# An antibody Fv against Methylacidiphilum L-dopachrome isomerase

The starting design is an antibody Fv that sits across a helix and several loops of L-dopachrome isomerase from Methylacidiphilum. All structures are computed rather than measured, and each change in binding reflects how a structure prediction model rates the variant's interface.

Target sequence: MPYLSIETNVSLTEREQKELVEAASRFIVEKMNKPQAYTMVSWAGVKRILFAGNEEPAAFVELRAINLPLERCGEFSREICSLLEKHCGIKAERVFINFSDVSAKLWGYNRTTFG

Starting design: VH: QVQLQQSGADLVRPGASVKLSCTASGFTITGNEMHWVKQRPEQGLEWIGRIVAKLDSIKYAPKFQDKATLTADTSSNTAYLQLSSLTSEDTAVYYCGRPFPEASWGQGTTLTVSS VL: DIVMTQSQKLMSTSVGDRVSITCKASQIIAAFLAWYQQKPGQSPKPLIYLASHRFTGVPDRFTGSGSGTDFTLTINNVQSDDLADYFCLQEESVPLTFGAGTKLELK

Modelled complex:
């Protein structure tokens, strides 16, 4: 099911991390119609990021899902960028998002797979 | 020992409203995605909607958007389904449940709408 | 919405037989399909999750198979206690959607 991870060079307090993870979870559950029970969001911690030759605020986001609706990824990109601007102050032009449509047979869960 | 205890059978008049309850034990409503379904005597199960209390997220099937209201009271660990403007087509058994990851459903509440 | 189709509404069988109940999704749902049993006057009982995994306490004679769009619940060595309605449910995305059900009765 969905996994969203956020890497950034912006430091967040524990409260800010919680708010970000919850906002990203809400995005997945509401906009992607995925069950909460199989949704995972992680804040992957502060990284040193060089993007476009500088270290200004930036982020790399991975969104992996089984049956990812490819035609909607532009919409998802806008939503994720808005979420990062609101919670991290990162400009959309400094956000990379990698979307992955994952085969259910390649997604392990509970000593088995989803395929 | 996960259990969902639903409110008792109800007989109501057309045009009225009713509020059905579903109290969880063995798990918290807040930590789970709670669903409601309708079953009429000759019909299969129809999904009404779900509530994710932790995320303040509610979704309805289109057929029920103007009929049903889902709420939850985390202090009493109880989910609610309110049905408005009742008609004979609302006569059914209503189930609350947590369909995943470990499926559990309540015993059902029989609602009869009769003049 | 994802439409779940159970083409057989009623099936008659005998004790000891093998019965296969089918369910078809209108789009790919991977293995996100559950099977439920419902006896008269009772709430739905979970049988199978993730297309092929039995819930705790479900006898080995219940077997689920399939992935993608085509799914099968197989009941081996049918018992009189297996007289019930059987529903599939897709759990890939909300709105969750059910098949219309297949009623299994004994000859």
């Amino acid at each position: 099911m969905p996994y969203l991870s956020i890497e950034t060079n912006v430091s967040l307090t524990e409260r800010e991390q919680k708010e970000l993870v919850e906002a990203a979870s809400r995005f997945i559950v509401e906009k992607m119609n995925k069950p909460q029970a199989y949704t995972m969001v992680s804040w992957a911690g502060v990284k040193r990021i060089l993007f476009a030759g500088n270290e200004e605020p930036a982020a790399f986001v991975e969104l992996r899902a089984i049956n990812l609706p490819l035609e909607r990824c532009g919409e998802f990109s806008r939503e994720i960028c808005s979420l990062l601007e609101k919670h991290c102050g990162i400009k959309a032009e400094r956000v990379f998002i990698n979307f992955s449509d994952v085969s259910a047979k390649l997604w392990g869960y509970n000593r088995t797979t989803f395929g | 020992q996960v259990q969902l205890q639903q409110s008792g059978a109800d007989l109501v008049r057309p045009g009225a409203s009713v509020k059905l309850s579903c109290t969880a034990s063995g798990f918290t409503i807040t930590g789970n995605e709670m669903h409601w379904v309708k079953q009429r005597p000759e019909q299969g199960l129809e999904w009404i909607g779900r509530i994710v209390a932790k995320l303040d997220s509610i979704k309805y099937a289109p057929k029920f958007q103007d009929k049903a209201t889902l709420t939850a009271d985390t202090s009493s660990n109880t989910a609610y389904l309110q049905l408005s403007s009742l008609t004979s087509e609302d006569t059914a058994v209503y189930y609350c449940g947590r369909p995943f990851p470990e499926a559990s459903w309540g015993q059902g509440t029989t609602l009869t709408v009769s003049s | 919405d994802i439409v779940m189709t159970q083409s057989q509404k009623l099936m008659s069988t005998s004790v000891g037989d093998r019965v296969s109940i089918t369910c078809k999704a209108s789009q790919i749902i991977a293995a996100f399909l559950a099977w439920y049993q419902q006896k008269p006057g009772q709430s739905p009982k979970p049988l199978i999750y993730l297309a092929s995994h039995r819930f705790t306490g479900v006898p080995d004679r219940f077997t689920g198979s399939g992935s993608g769009t085509d799914f099968t619940l197989t009941i081996n060595n049918v018992q009189s206690d297996d007289l019930a309605d059987y529903f599939c449910l897709q759990e890939e995305s909300v709105p969750l959607t059910f098949g219309a059900g297949t009623k299994l009765e004994l000859k």

Binder residues are marked VH or VL and numbered sequentially along each chain; unmarked residues belong to the target. VH covers the helix around Arg26 and the loop from Asn33 to Tyr38. VL shares that loop and reaches Met1, Ile66, Asn67 and Phe114. Each variant is compared with its parent sequence, the best design so far.

## VL loops around Met1 and Asn33

The first variant combines VL I28H, A30I, F32A and E92Y. Beforehand, the VL Ile28 backbone hydrogen-bonds to Asn67, VL Ala30 grazes the target, VL Phe32 rests against Met1, Ile66 and Phe114, and VL Glu92 forms a salt bridge with Lys34. For this variant, predicted binding strength shrinks. VL Ile30 gains packing and VL Tyr92 gains hydrogen bonds, but VL His28 loses contact and VL Ala32 hardly reaches Met1. The lost hydrophobic cover may outweigh the gains.

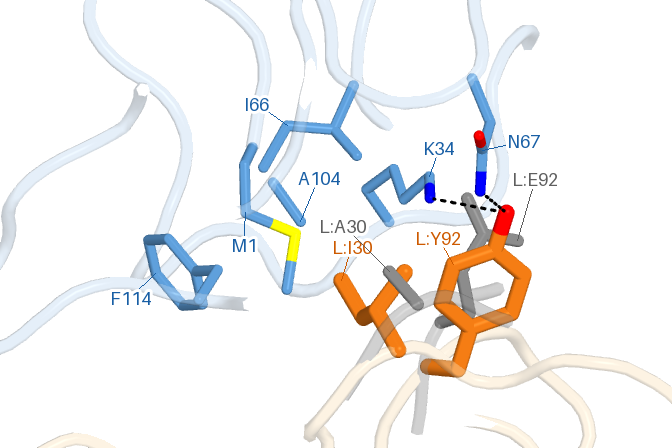
VL E92Y and A30I near Met1, Lys34, Ile66 and Asn67, with old side chains gray, new ones orange and target residues blue. In every panel, a dashed line is a polar contact in that particular model; the description keeps to bonds found in a majority of the models.

VL F32I alone replaces the same ring beside Met1, Ile66 and Phe114. With it in place, the binder roughly matches the parent in predicted binding, and the parent stays. VL Ile32 meets Met1, Tyr38 and Phe114, suggesting that an aliphatic side chain can stand in for the ring.

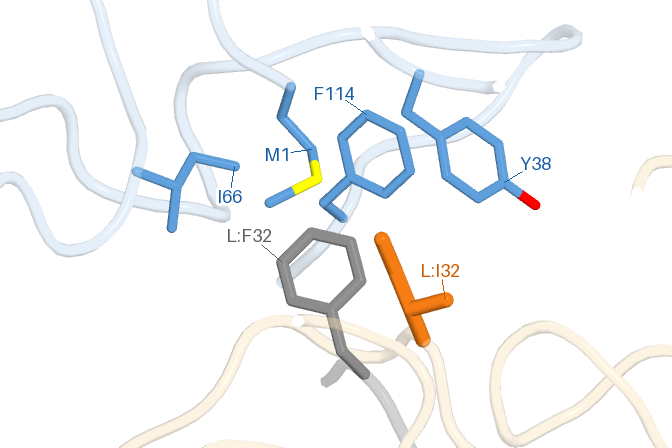
VL F32I among Met1, Tyr38, Ile66 and Phe114.

VL V94T changes a valine that leans on Asn33 and shares a backbone hydrogen bond with it. Under V94T, predicted affinity goes up, and the mutation is carried forward. The backbone bond survives while the packing disappears. Threonine has valine's shape, and its hydroxyl may better suit this polar edge, though no new contact explains the gain.

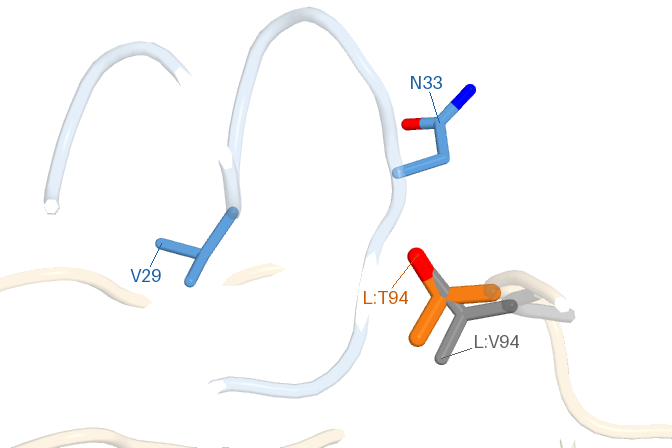
VL V94T beside Val29 and Asn33.

VL E92Y, now alone, replaces the glutamate that touches Met1 and pairs with Lys34. Against the parent sequence, this variant is predicted to bind more weakly. Tyrosine keeps Met1 and hydrogen-bonds to Lys34 and Asn67, but the salt bridge and the VL Ile28 bond to Asn67 vanish. Its long ring may fit too awkwardly to repay those losses.

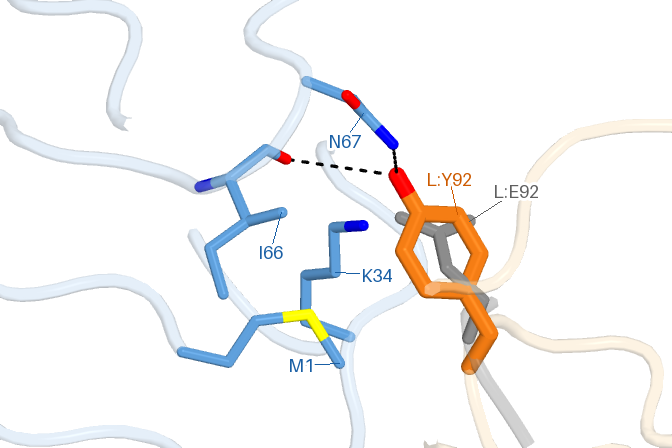
VL E92Y near Met1, Lys34 and Asn67.

VL F32Y and S93R alter the ring now touching Met1, Tyr38, Ile66 and Phe114, and a serine against Asn33. Together they strongly disfavor predicted binding. VL Tyr32 retains only Met1, hydrogen-bonding to its backbone, VL Arg93 makes little contact, and VL Thr94 loses its bond to Asn33. The larger side chains may unseat both loops, but their effects cannot be separated.

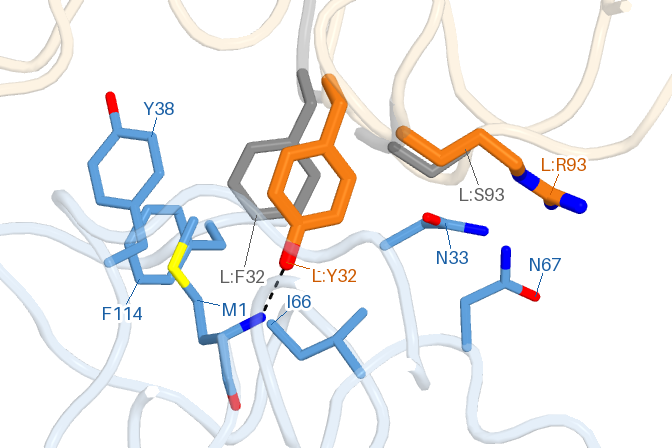
VL F32Y and S93R with Met1, Asn33, Tyr38 and Phe114.

## The helix face and the Tyr38 patch

The next variant combines VH V52I and P101L with VL F55H and E92H. In the parent, VH Val52 touches Gln36, VH Pro101 skims Tyr38, VL Phe55 has no steady contact, and VL Glu92 pairs with Lys34. Computed binding strength grows, and all four mutations are kept. VH Ile52 adds Val29, VH Leu101 reaches Tyr38, and VL His92 trades the salt bridge for a hydrogen bond to Asn67. Fuller hydrophobic packing is a plausible cause, although no single mutation can be credited.

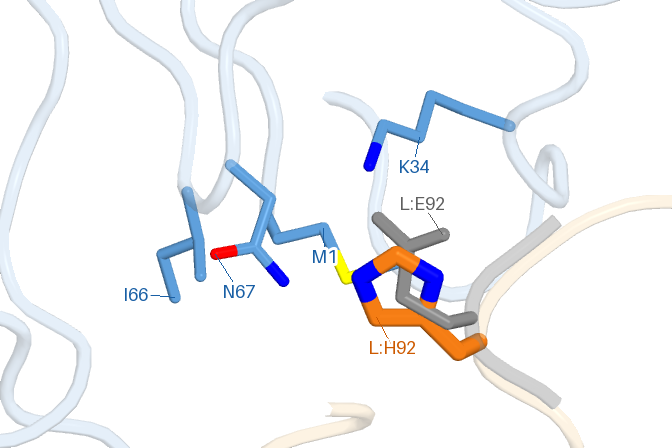
VL E92H near Met1, Lys34 and Asn67.

VH L55E and I58H replace a leucine lying against Glu22 and Ser25 and an isoleucine grazing Glu30. With both in place, the binder is predicted to underperform the parent by a wide margin. VH Glu55 gains a salt bridge to Arg26 but sits close to Glu22, while VH Glu33 loses contacts with Pro35 and Ala37. Charge repulsion and lost packing probably outweigh the new pairing.

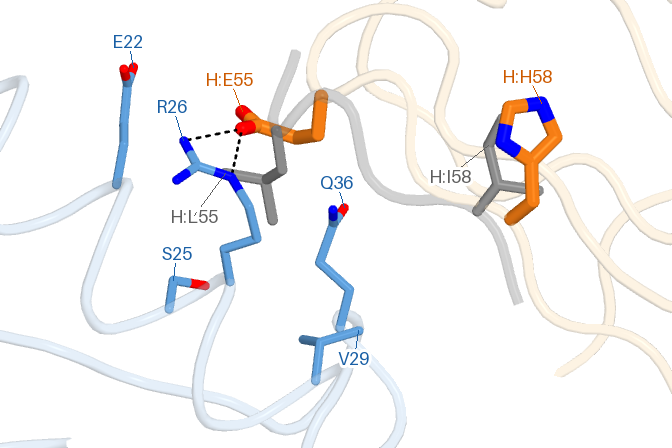
VH L55E and I58H with Glu22, Ser25 and Arg26.

VH K54R changes a lysine that scarcely reaches Glu22, while VL F32I again replaces the ring beside Met1 and Phe114. Under this pair, modelled affinity goes up, and both join the parent sequence. VH Arg54 remains peripheral and VL Ile32 gives up Ile66, but VL Ala31, Tyr49 and His53 gain contacts with Gly115, Asn110 and Thr112, respectively. VL may settle better on this loop. Since F32I was neutral earlier, the gain may depend on its partner or the changed parent.

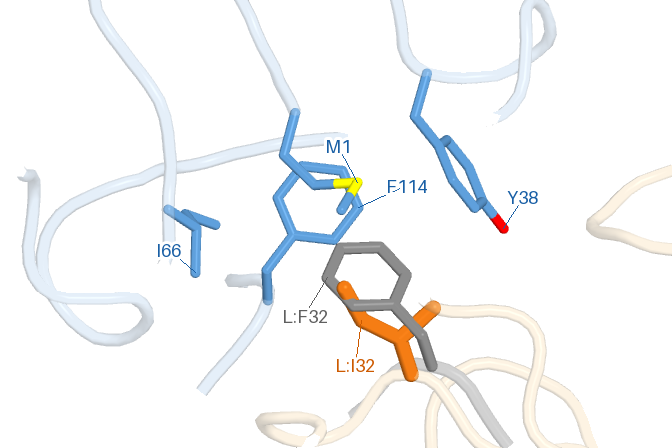
VL F32I with Met1, Tyr38, Ile66 and Phe114.

VH L55D, S57A and F100Y come with VL E91Q. Beforehand, VH Leu55 lies on the helix, VH Ser57 hydrogen-bonds to Glu30, VH Phe100 covers Pro35, Ala37 and Tyr38, and VL Glu91 makes only glancing contact. This variant is predicted to bind far more weakly than the parent. VH Asp55 pairs with Arg26, VH Ala57 loses the Glu30 bond, and the other two keep similar contacts. The helix-facing mutations seem the likelier cause.

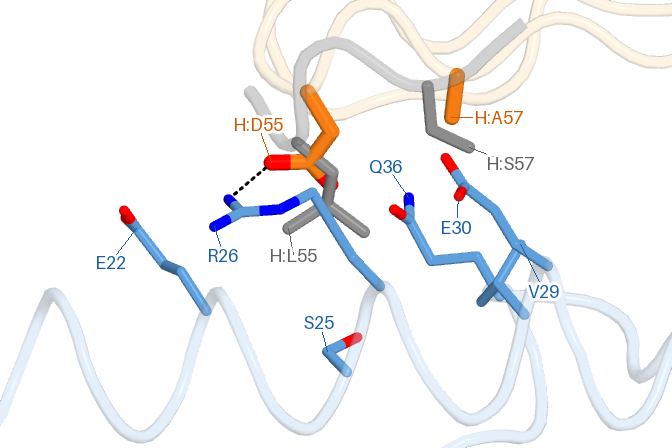
VH L55D and S57A with Glu22, Ser25, Arg26 and Glu30.

## The flanks at Phe114 and Glu30

VL L50Y replaces a leucine nestled against Tyr109 and Phe114. It strongly disfavors modelled binding. The tyrosine touches Met1 and Phe114, but VL Ala31 and Ile32 both lose their hold on Phe114. The ring probably crowds out its neighbors.

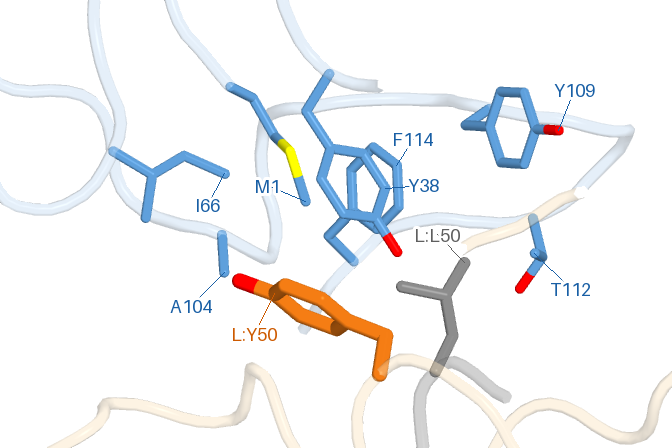
VL L50Y near Met1, Tyr109 and Phe114.

VH S57L replaces the serine hydrogen-bonded to Glu30. For this variant, expected binding strength shrinks. Leucine spreads over Arg26, Val29 and Glu30, but its side chain cannot donate a hydrogen bond. Broader contact apparently does not compensate for taking away a carboxylate's partner.

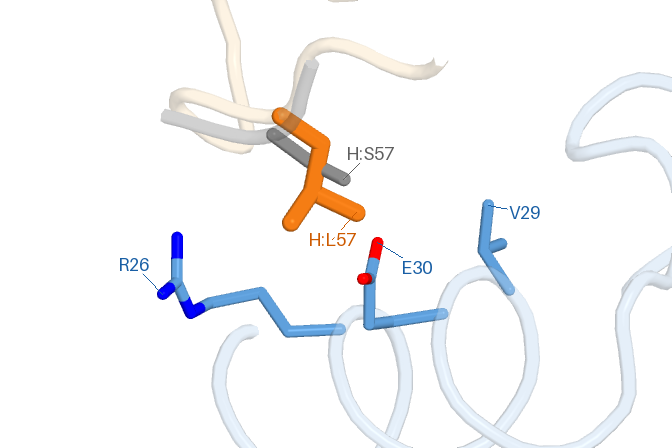
VH S57L against Arg26, Val29 and Glu30.

VH N32Q, R54H and D56K change residues that only brush the target, while VL Y49F removes a hydroxyl from a residue bonded to Asn110. With these in place, the binder is predicted to roughly match the parent, which is retained. VH His54 gains a hydrogen bond to Gln36 as the Asn110 bond disappears, so the effects may cancel.

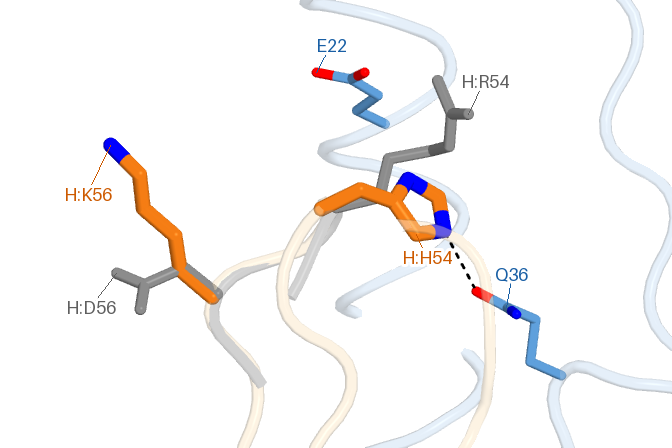
VH R54H and D56K with Glu22 and Gln36.

VH I58R and VL E91L alter residues in faint contact, the former with Glu30 and the latter with Pro35 and Tyr38. Predicted affinity holds about steady, and neither mutation is kept. Neither new side chain engages the target firmly, which probably explains the tolerance.

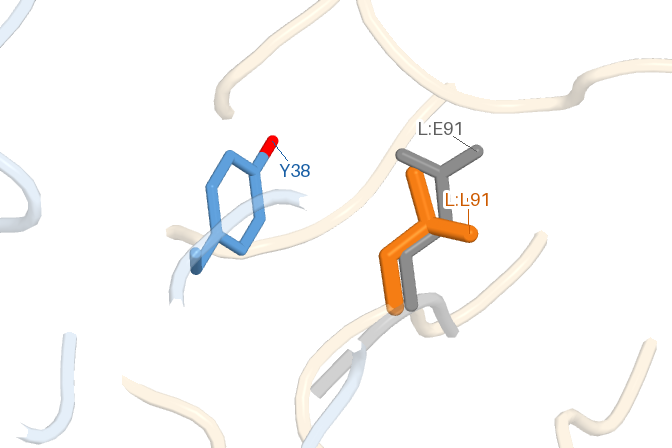
VL E91L beside Tyr38.

## The Asn33 to Tyr38 loop and its neighbors

VH E33D, I52V, I58V and L101P come together. VH Glu33 rests on Pro35 and bonds to the Gln36 and Ala37 backbone, VH Ile52 spans Val29 and Gln36, and the other two make little contact. The variant is expected to bind more weakly than the parent. VH Asp33 keeps the backbone bonds but loses Pro35, and VH Val52 loses Val29. Shorter side chains may leave this surface less well filled.

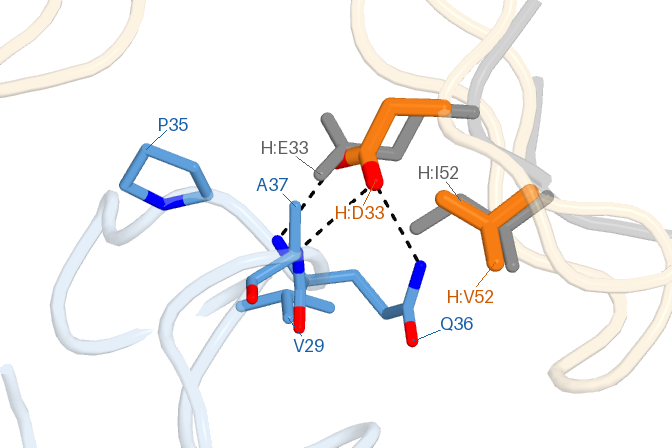
VH E33D and I52V with Val29, Pro35, Gln36 and Ala37.

VL T94R replaces the threonine whose backbone pairs with Asn33. This mutation strongly disfavors predicted binding. Arginine keeps a bond to Asn33 and presses on it and Pro35, but VH Lys59 loses Asn33, VH Glu33 loses Ala37, and VL Ile32 loses Phe114. A long, charged side chain here seems to disturb both chains.

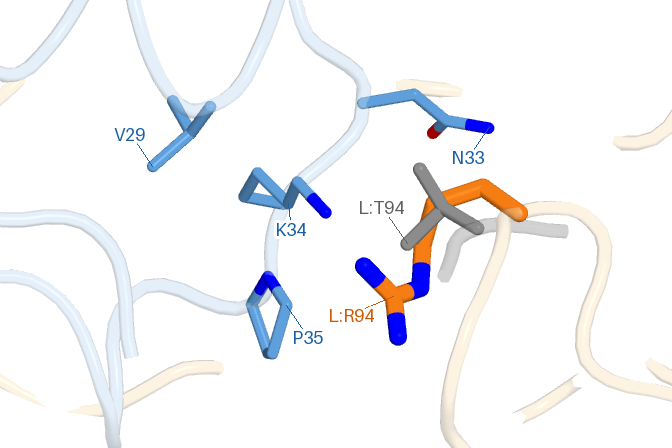
VL T94R near Asn33, Lys34 and Pro35.

VH I52T and VL L50R replace the hydrophobic residues that cover Val29 and Gln36, and Tyr109 and Phe114, respectively. With both in place, the binder underperforms the parent in predicted binding. VH Thr52 loses Val29, while VL Arg50 adds Tyr38 and a hydrogen bond to Thr112. Bonds to Gln36 and Asn110 disappear elsewhere. Reduced packing, a charge among aromatic rings, or both could be responsible.

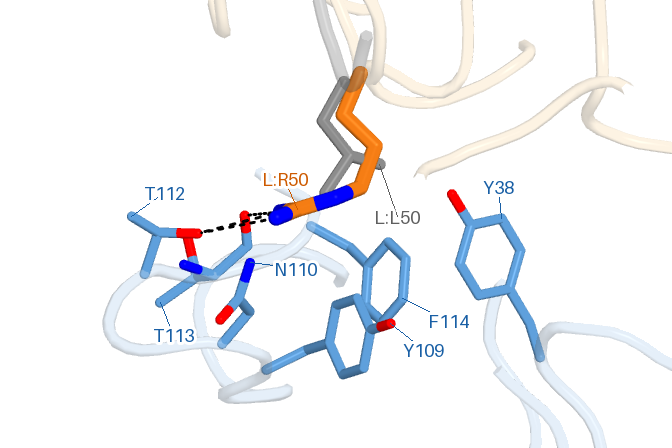
VL L50R with Tyr38, Tyr109, Thr112 and Phe114.

## The whole interface

The best design carries VH V52I, K54R and P101L with VL F32I, F55H, E92H and V94T. It is predicted to bind far better than the start, with a confidently modelled interface.

Final design: VH: QVQLQQSGADLVRPGASVKLSCTASGFTITGNEMHWVKQRPEQGLEWIGRIIARLDSIKYAPKFQDKATLTADTSSNTAYLQLSSLTSEDTAVYYCGRPFLEASWGQGTTLTVSS VL: DIVMTQSQKLMSTSVGDRVSITCKASQIIAAILAWYQQKPGQSPKPLIYLASHRHTGVPDRFTGSGSGTDFTLTINNVQSDDLADYFCLQEHSTPLTFGAGTKLELK

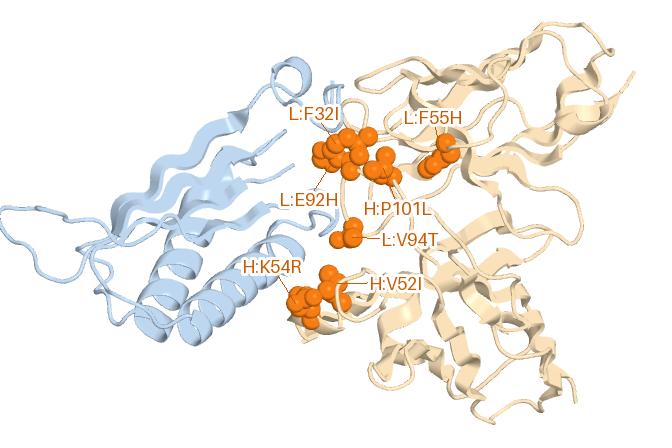
The final complex, with the target pale blue, the binder pale orange and side chains that differ from the start as orange spheres.

On the central loop, the predictions favor VH Glu33 reaching the Gln36 and Ala37 backbone, an aromatic VH Phe100 over Pro35 and Tyr38, and small, polar VL Ser93 and Thr94 beside Asn33. Along the helix, they favor hydrophobic VH Ile52 and Leu55, with the VH Ser57 hydroxyl for Glu30. Around Met1 and Phe114, they favor medium-sized hydrophobic side chains, VL Ile32 (or Phe) and Leu50, with VL His92 bonding to Asn67. Several of these preferences rest on combined mutations and remain tentative.

Single mutations argue against tyrosine at VL 50 or 92, arginine at VL 94 and leucine at VH 57, while combined ones cast doubt on acids at VH 55. Each of these gains a contact in a variant predicted to bind more weakly, so a new interaction must be weighed against those it displaces.